Q: What is the target, and where is the site?

A: It is a Bacteroidota protein containing an Activator of Hsp90 ATPase homologue 1/2-like C-terminal domain. The site spans helices, strands and loops, mixing acidic and hydrophobic residues. All structures and binding effects described here are computed, not measured.

Q: The target sequence is: MIVTGDHLFTNTMKDFTKYYIIPAQPAEIYIALTNPATIQLWTGQKADMSTVPGSEFSLWNDSIAGRNIEFEDGKKIVQEWYFGDQEEESIVTIKLHPHKSGTSVELRHTNIPDSEFEDIVEGWDEVYFGSLLEFYDEE

The starting nanobody, numbered sequentially, is: QWQLVESGGGLVQAGGSLRLSCTASGFRIIRFDLGWYRQTAGNEREWVAFIYVLGRIKYADSVKGRFTISRDNAKNTVYLQMNSLKPEDTAVYYCAARYVKTGRESWGQGTPVTVSS

Computed backbone of the complex, before any changes:
């Protein structure tokens, strides 16, 4: 619905792309993102995950949930993330590129409501990839 | 020390609206799932709405379409916009936060809401 006058449009969506360098090999990171026992190690919380296309997943004790779409072993993960109370598909694509320091992880997240965009980007940095970086980081 | 402070409760006529706020201190809400519960005298606390890290939202069936939860990480605050209020919405409303890494919870002191018929 579009409301004229001083009201904001409520259906604006944005896409987000960012790269993260993680000091681990692509195959290790693929396992860390797809194996529920390994997910529990870097998140500290219960996870439900498989590599069956169409399967549902849950991360951080159901704080993040969605449906798996596509897997390419050691290289790519595509998921729909259940997001807000909207019906539009929010698609997360993670690609793993070899890098001399480990892996360059390419994150693309589509169809993010504009009103949530800055908080979601911060969540990727601080919670999701922040936790994964801490797991692999040596003090 | 972790604290949550609710505000915005009060007395309102049926059909009216209220906006509850919950501001955190001692921690940054970005790493937390946040939610609202409510409780009437002599009853167990019931879940109302949650907003999770990275944007997932859930509502109790009794409030869907009438209540809206939102968060503002920059203000360290979570909100509950309550529209089309009914007498059965009368309760003390509690803000809750759950740290995603450990599951540790923090609760506010509650803010009373009374909806008159």
């Amino acid at each position: 619905m579009i409301v004229t006058g001083d009201h904001l449009f409520t259906n604006t969506m944005k896409d987000f792309t960012k790269y993260y360098i993680i000091p681990a090999q692509p195959a290790e990171i693929y396992i860390a993102l797809t194996n529920p026992a390994t997910i529990q190690l870097w998140t500290g919380q219960k996870a439900d995950m498989s590599t069956v296309p169409g399967s549902e997943f849950s991360l951080w004790n159901d704080s993040i949930a969605g449906r798996n779409i596509e897997f390419e072993d050691g290289k790519k993960i595509v998921q729909e993330w259940y997001f807000g109370d909207q019906e539009e598909e929010s698609i997360v694509t993670i690609k793993l590129h070899p890098h001399k320091s480990g892996t360059s992880v390419e994150l693309r997240h589509t169809n993010i409501p504009d009103s949530e965009f800055e908080d979601i980007v911060e969540g990727w940095d601080e919670v999701y990839f922040g936790s994964l970086l801490e797991f692999y980081d040596e003090e | 020390q972790w604290q949550l402070v609710e505000s915005g409760g009060g007395l309102v006529q049926a059909g009216g609206s209220l906006r509850l706020s919950c501001t955190a201190s001692g921690f940054r809400i970005i790493r937390f799932d946040l939610g609202w519960y409510r409780q009437t005298a002599g009853n167990e606390r019931e879940w109302v709405a949650f907003i999770y890290v990275l944007g997932r939202i859930k509502y109790a069936d009794s409030v869907k379409g009438r209540f809206t939860i939102s968060r503002d990480n920059a203000k360290n605050t979570v909100y509950l916009q309550m529209n089309s209020l009914k007498p059965e919405d009368t309760a003390v409303y509690y803000c809750a936060a759950r740290y995603v890494k450990t599951g540790r919870e923090s609760w506010g002191q509650g803010t009373p809401v009374t909806v008159s018929s």

What does changing the binder's arginine 31 to tyrosine, in CDR1, do?

A: The variant ranks higher and becomes the current lead. Arg31 formed a salt bridge with target Glu126. Tyr31 hydrogen-bonds to that glutamate and lies against both it and Val127, so added packing probably helps.

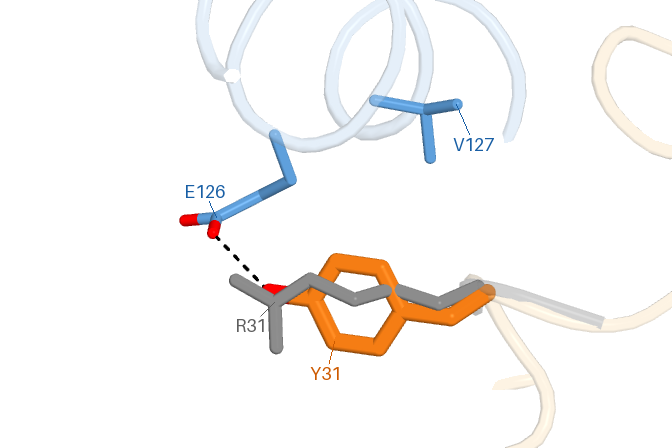
Arginine 31 (gray) to tyrosine (orange), with target Glu126 and Val127 (blue). In every panel, a dashed line is a polar contact in that particular model; the text follows the consensus of the predictions, so the two can differ.

Q: And tyrosine 52 to threonine, in CDR2?

A: Predicted binding is far weaker. Either residue touches target Ser63, but binder Ile30 and Leu54 lose contact with target Gly123 and Ile120, respectively. The ring may support the surrounding interface.

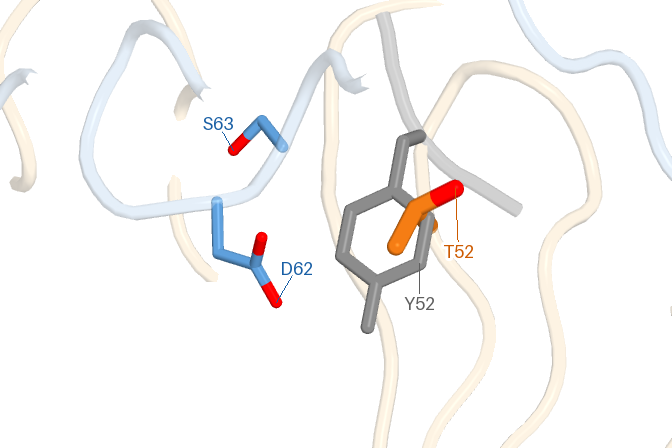
Tyrosine 52 to threonine, with target Asp62 and Ser63.

Q: Arginine 56 to histidine, in the same loop?

A: This is a far poorer predicted binder. Arg56 makes a salt bridge with target Asp62, hydrogen-bonds to its backbone and rests against Ala65. Histidine, shorter and mostly neutral, probably cannot do the same, and the variant has no reliable placement.

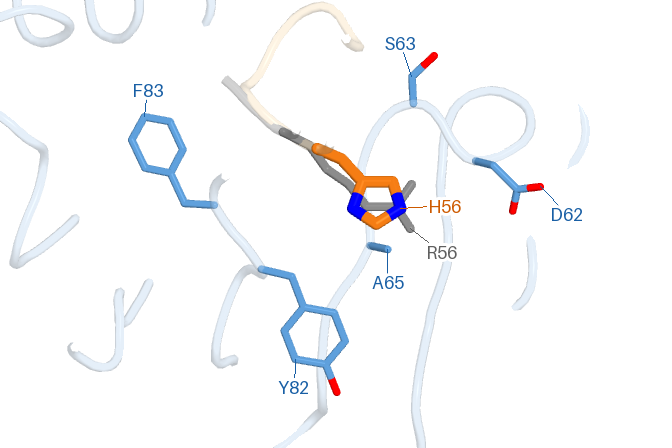
Arginine 56 to histidine, with target Asp62 and Ala65.

Q: What about leucine 54 to tyrosine with isoleucine 57 to methionine, both in CDR2?

A: The pair ranks lower. Leu54 nestles among target Ile64, Trp81, Ile120, Gly123 and Trp124, whereas Tyr54 trades the last two for Phe83 and a backbone hydrogen bond with Gly84. Met57 loses Ile57's backbone bond to target Phe83. Either edit could be responsible.

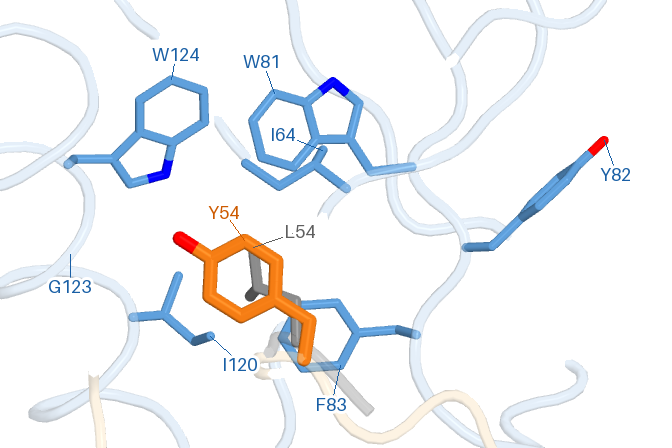
Leucine 54 to tyrosine near target Trp81, Phe83 and Trp124, with the old binder overlaid on the new pose.

Q: Arginine 56 to isoleucine?

A: It ranks far lower, and its binding geometry is uncertain. A hydrocarbon side chain can supply neither the salt bridge nor the hydrogen bond to target Asp62, which likely explains the drop.

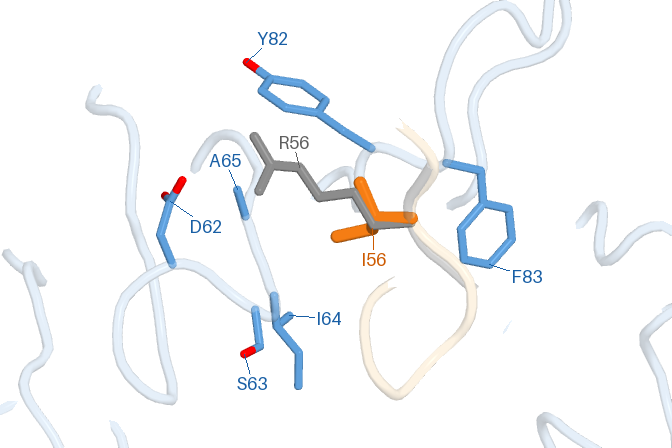
Arginine 56 to isoleucine, overlaid on the earlier pose, with target Asp62 and Ala65.

Q: Leucine 54 to isoleucine together with arginine 56 to threonine?

A: Predicted binding is much weaker. Neither new residue can be placed reliably. Both the leucine's packing and the arginine's link to target Asp62 are at stake, and this variant cannot separate them.

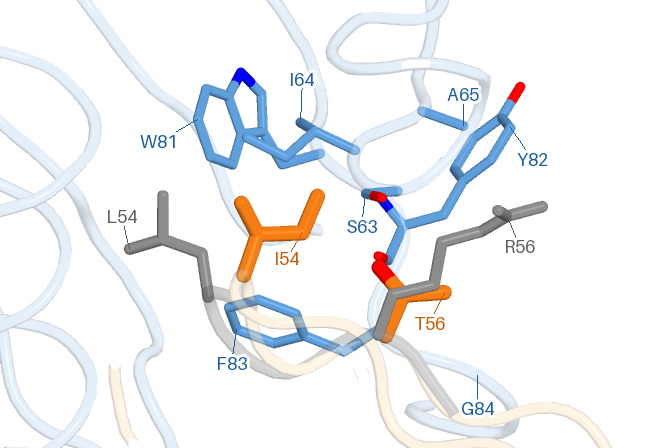
Leucine 54 to isoleucine and arginine 56 to threonine, overlaid on the earlier pose, with target Ile64, Ala65 and Trp81.

Q: And leucine 54 to isoleucine alone?

A: That also ranks far lower. Ile54 keeps target Ile64 and Ile120 and adds Phe83, but loses Trp81, Gly123 and Trp124. Isoleucine branches nearer the backbone, suggesting that this pocket selects for shape as well as hydrophobicity.

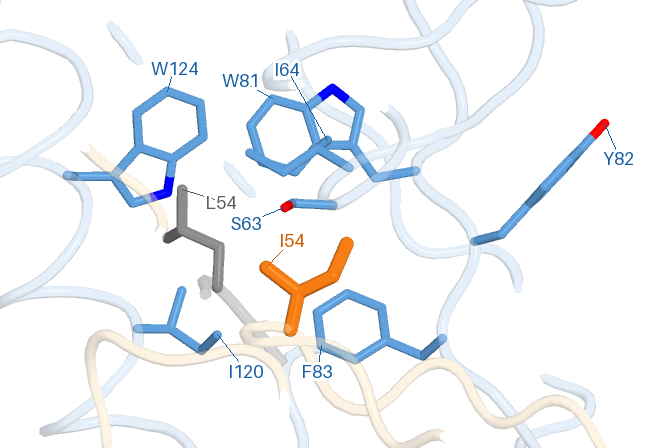
Leucine 54 to isoleucine, with target Ile64, Trp81, Ile120 and Trp124.

Q: What of aspartate 33 to arginine in CDR1, plus valine 100 to isoleucine in CDR3?

A: Together they make a much poorer predicted binder. Ile100 keeps valine's contact with target Trp60 and adds Ser63, Ile64 and Val127. However, Arg33 loses the aspartate's hydrogen bond to target Ser63 and finds no steady partner. That may outweigh the extra packing, though neither edit is isolated.

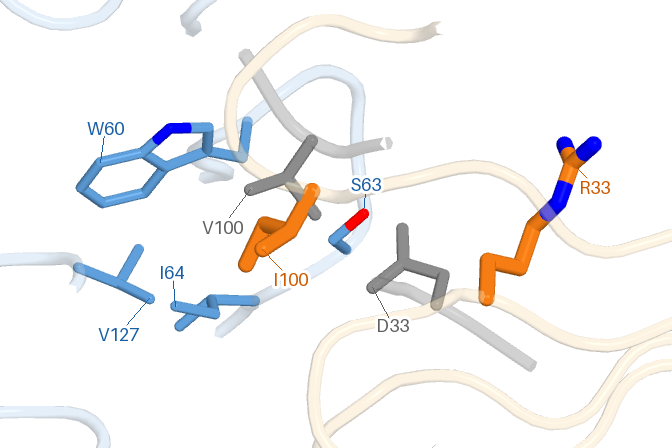
Aspartate 33 to arginine and valine 100 to isoleucine, with target Trp60, Ser63, Ile64 and Val127.

Q: Arginine 56 to asparagine?

A: The variant ranks far below the current lead. The binder shifts, and Asn56 hydrogen-bonds to the backbone of target Tyr82 and Gly84. These bonds apparently cannot replace arginine's long, charged reach to target Asp62.

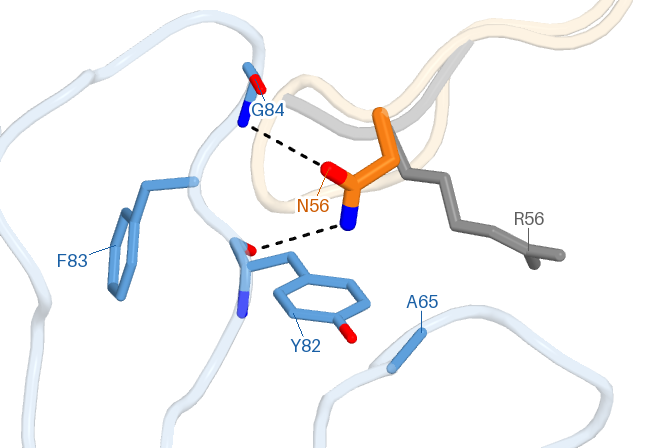
Arginine 56 to asparagine near target Tyr82 and Gly84, with the old binder overlaid on the new pose.

Q: Tyrosine 52 to asparagine?

A: Predicted binding is far weaker, with no dependable pose to interpret. As with threonine, a small polar residue seems a poor substitute for the ring against target Ser63.

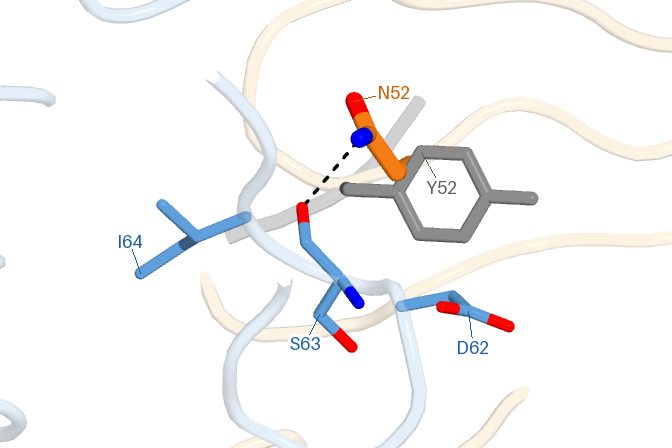
Tyrosine 52 to asparagine, with target Asp62, Ser63 and Ile64.

Q: How does lysine 101 to glycine, in CDR3, fare?

A: It ranks lower. Lys101 has a salt bridge with target Glu134, and its backbone hydrogen-bonds to target Gln45. Gly101 loses both and only grazes the surface, perhaps partly because glycine loosens the loop.

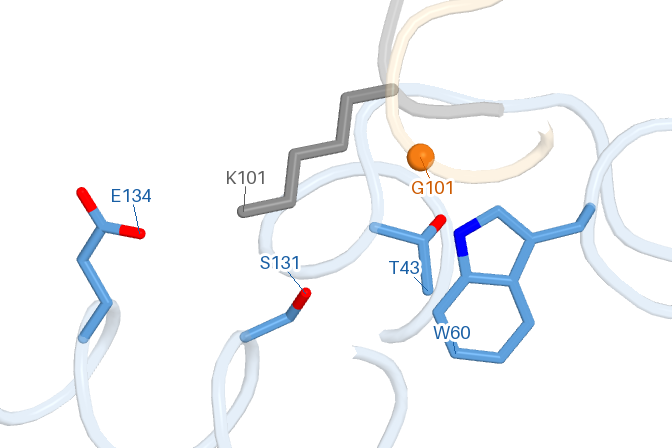
Lysine 101 to glycine, with target Thr43, Trp60 and Glu134.

Q: And lysine 101 to leucine?

A: This is a far poorer predicted binder. Leu101 keeps the backbone bond and touches target Val127, but loses the salt bridge. Binder Ile30 changes partners, as it does in the glycine variant. The contacts do not explain why leucine costs more.

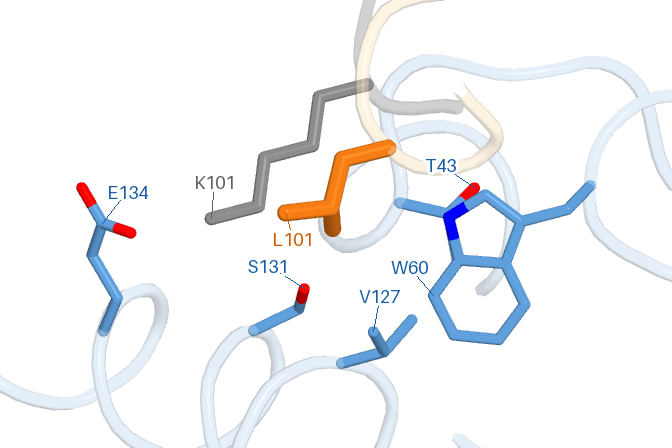
Lysine 101 to leucine, with target Trp60, Val127 and Glu134.

Q: Valine 53 to tyrosine in CDR2, with valine 100 to tyrosine?

A: The combination ranks much lower. Val53 only brushes target Ser63 and Ile64, while Val100 sits against target Trp60. The larger rings may crowd the interface, but their placement is uncertain and neither can be singled out.

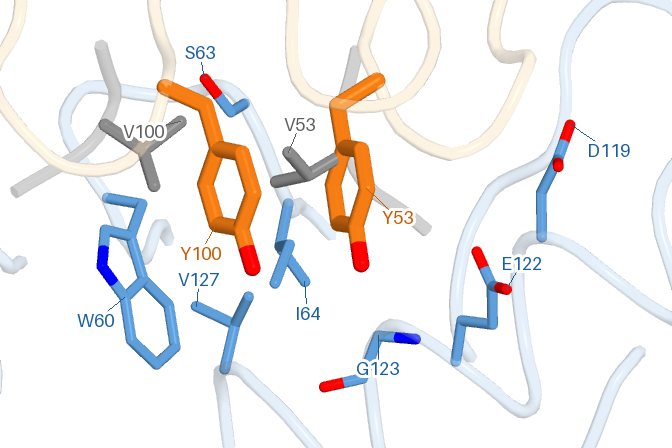
Valine 53 to tyrosine and valine 100 to tyrosine, with target Trp60, Ser63 and Ile64.

Q: Isoleucine 57 to lysine?

A: Predicted binding is stronger, and this variant, which retains Tyr31, becomes the current lead. Lys57 preserves the backbone hydrogen bond with target Phe83 and adds a salt bridge to Glu116, plausibly the source of the gain. Elsewhere, binder Arg28 pairs with target Glu126, while binder Arg98 loses its hydrogen bond to target Ser63.

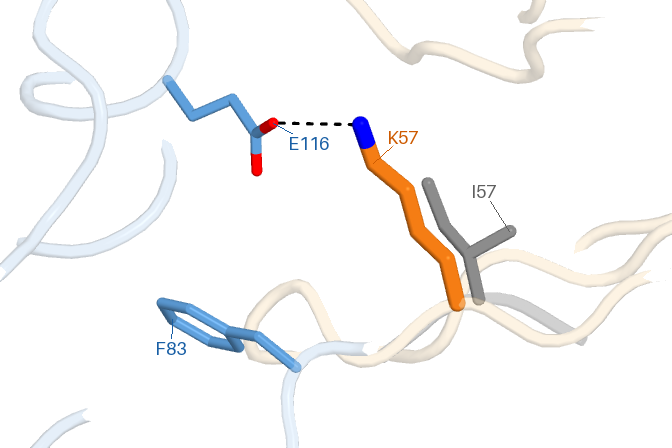
Isoleucine 57 to lysine, with target Phe83 and Glu116.

Q: Glycine 55 to phenylalanine, in CDR2?

A: It ranks far lower. Gly55 scarcely meets the target, whereas Phe55 presses against target Phe83, Asp119 and Ile120. Binder Leu54 meanwhile loses target Ile120 and Trp124, so the ring probably pushes its neighbour partly out of the pocket.

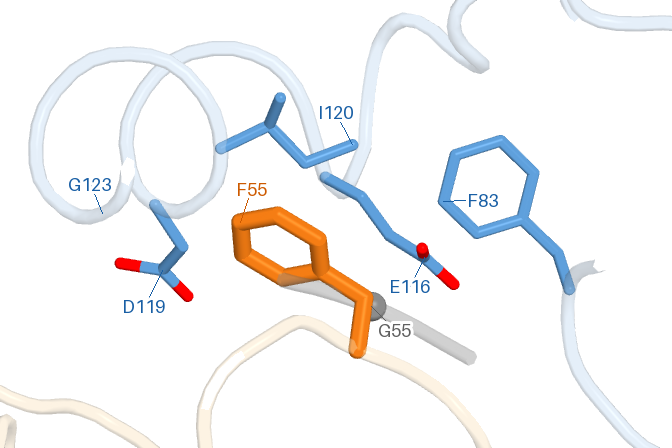
Glycine 55 to phenylalanine, with target Phe83, Asp119 and Ile120.

Q: Isoleucine 30 to valine in CDR1, with lysine 101 to histidine?

A: This is a better predicted binder, and both edits are kept. Val30 still touches target Glu122 and Glu126 but leaves Gly123. His101 retains the backbone bond to target Gln45 and adds packing against Trp60, a suitable partner for a ring. Lys101 had no salt bridge in the preceding lead, so replacing it may cost little. Binder framework residue Asn73 also gains a hydrogen bond to target Glu122, while binder Arg28 loses its bridge to target Glu126. Neither edit can be credited alone.

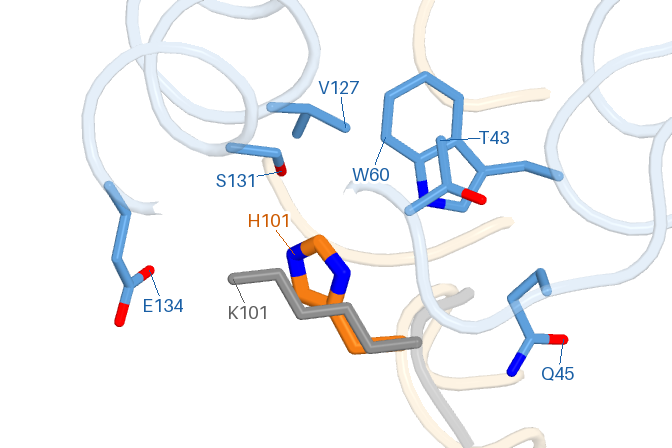
Lysine 101 to histidine, with target Gln45, Trp60 and Glu134.

Q: Which design is best overall?

A: The one combining isoleucine 30 to valine, arginine 31 to tyrosine, isoleucine 57 to lysine and lysine 101 to histidine. It ranks far above the start, and its interface is predicted with confidence.

Its sequence is: QWQLVESGGGLVQAGGSLRLSCTASGFRIVYFDLGWYRQTAGNEREWVAFIYVLGRKKYADSVKGRFTISRDNAKNTVYLQMNSLKPEDTAVYYCAARYVHTGRESWGQGTPVTVSS

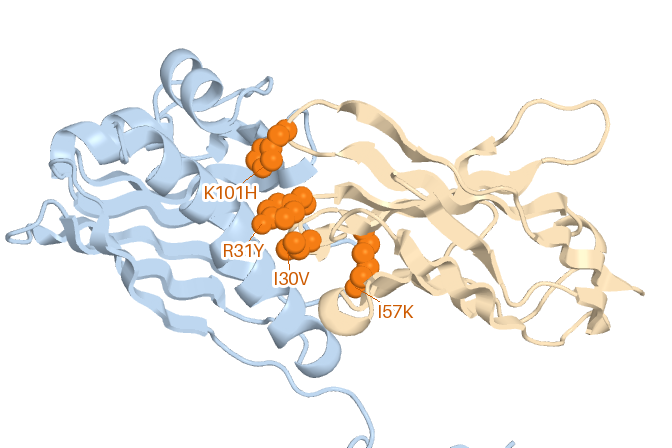
The whole complex, with the target pale blue, the binder pale orange and the side chains changed from the start as orange spheres.

Q: What does this target want from a binder?

A: The predictions favor a closely fitted CDR2: Leu54 in the hydrophobic pocket around target Trp81 and Trp124, Arg56 reaching target Asp62, and the ring of Tyr52 against target Ser63. Glycine at binder position 55 appears to leave room for that fit.

Around this core, they favor a positive charge at binder position 57 facing target Glu116, and a tyrosine at 31 that both packs and hydrogen-bonds at target Glu126. The binder's Val30 and His101 are supported only as a pair.

They disfavor shorter, neutral replacements for the binder's Arg56, small polar residues at 52, isoleucine at 54, phenylalanine at 55, and glycine or leucine at 101. Larger residues at 33, 53 and 100 also rank lower, though only in paired edits. New contacts seem to help predicted binding only when the core stays in place.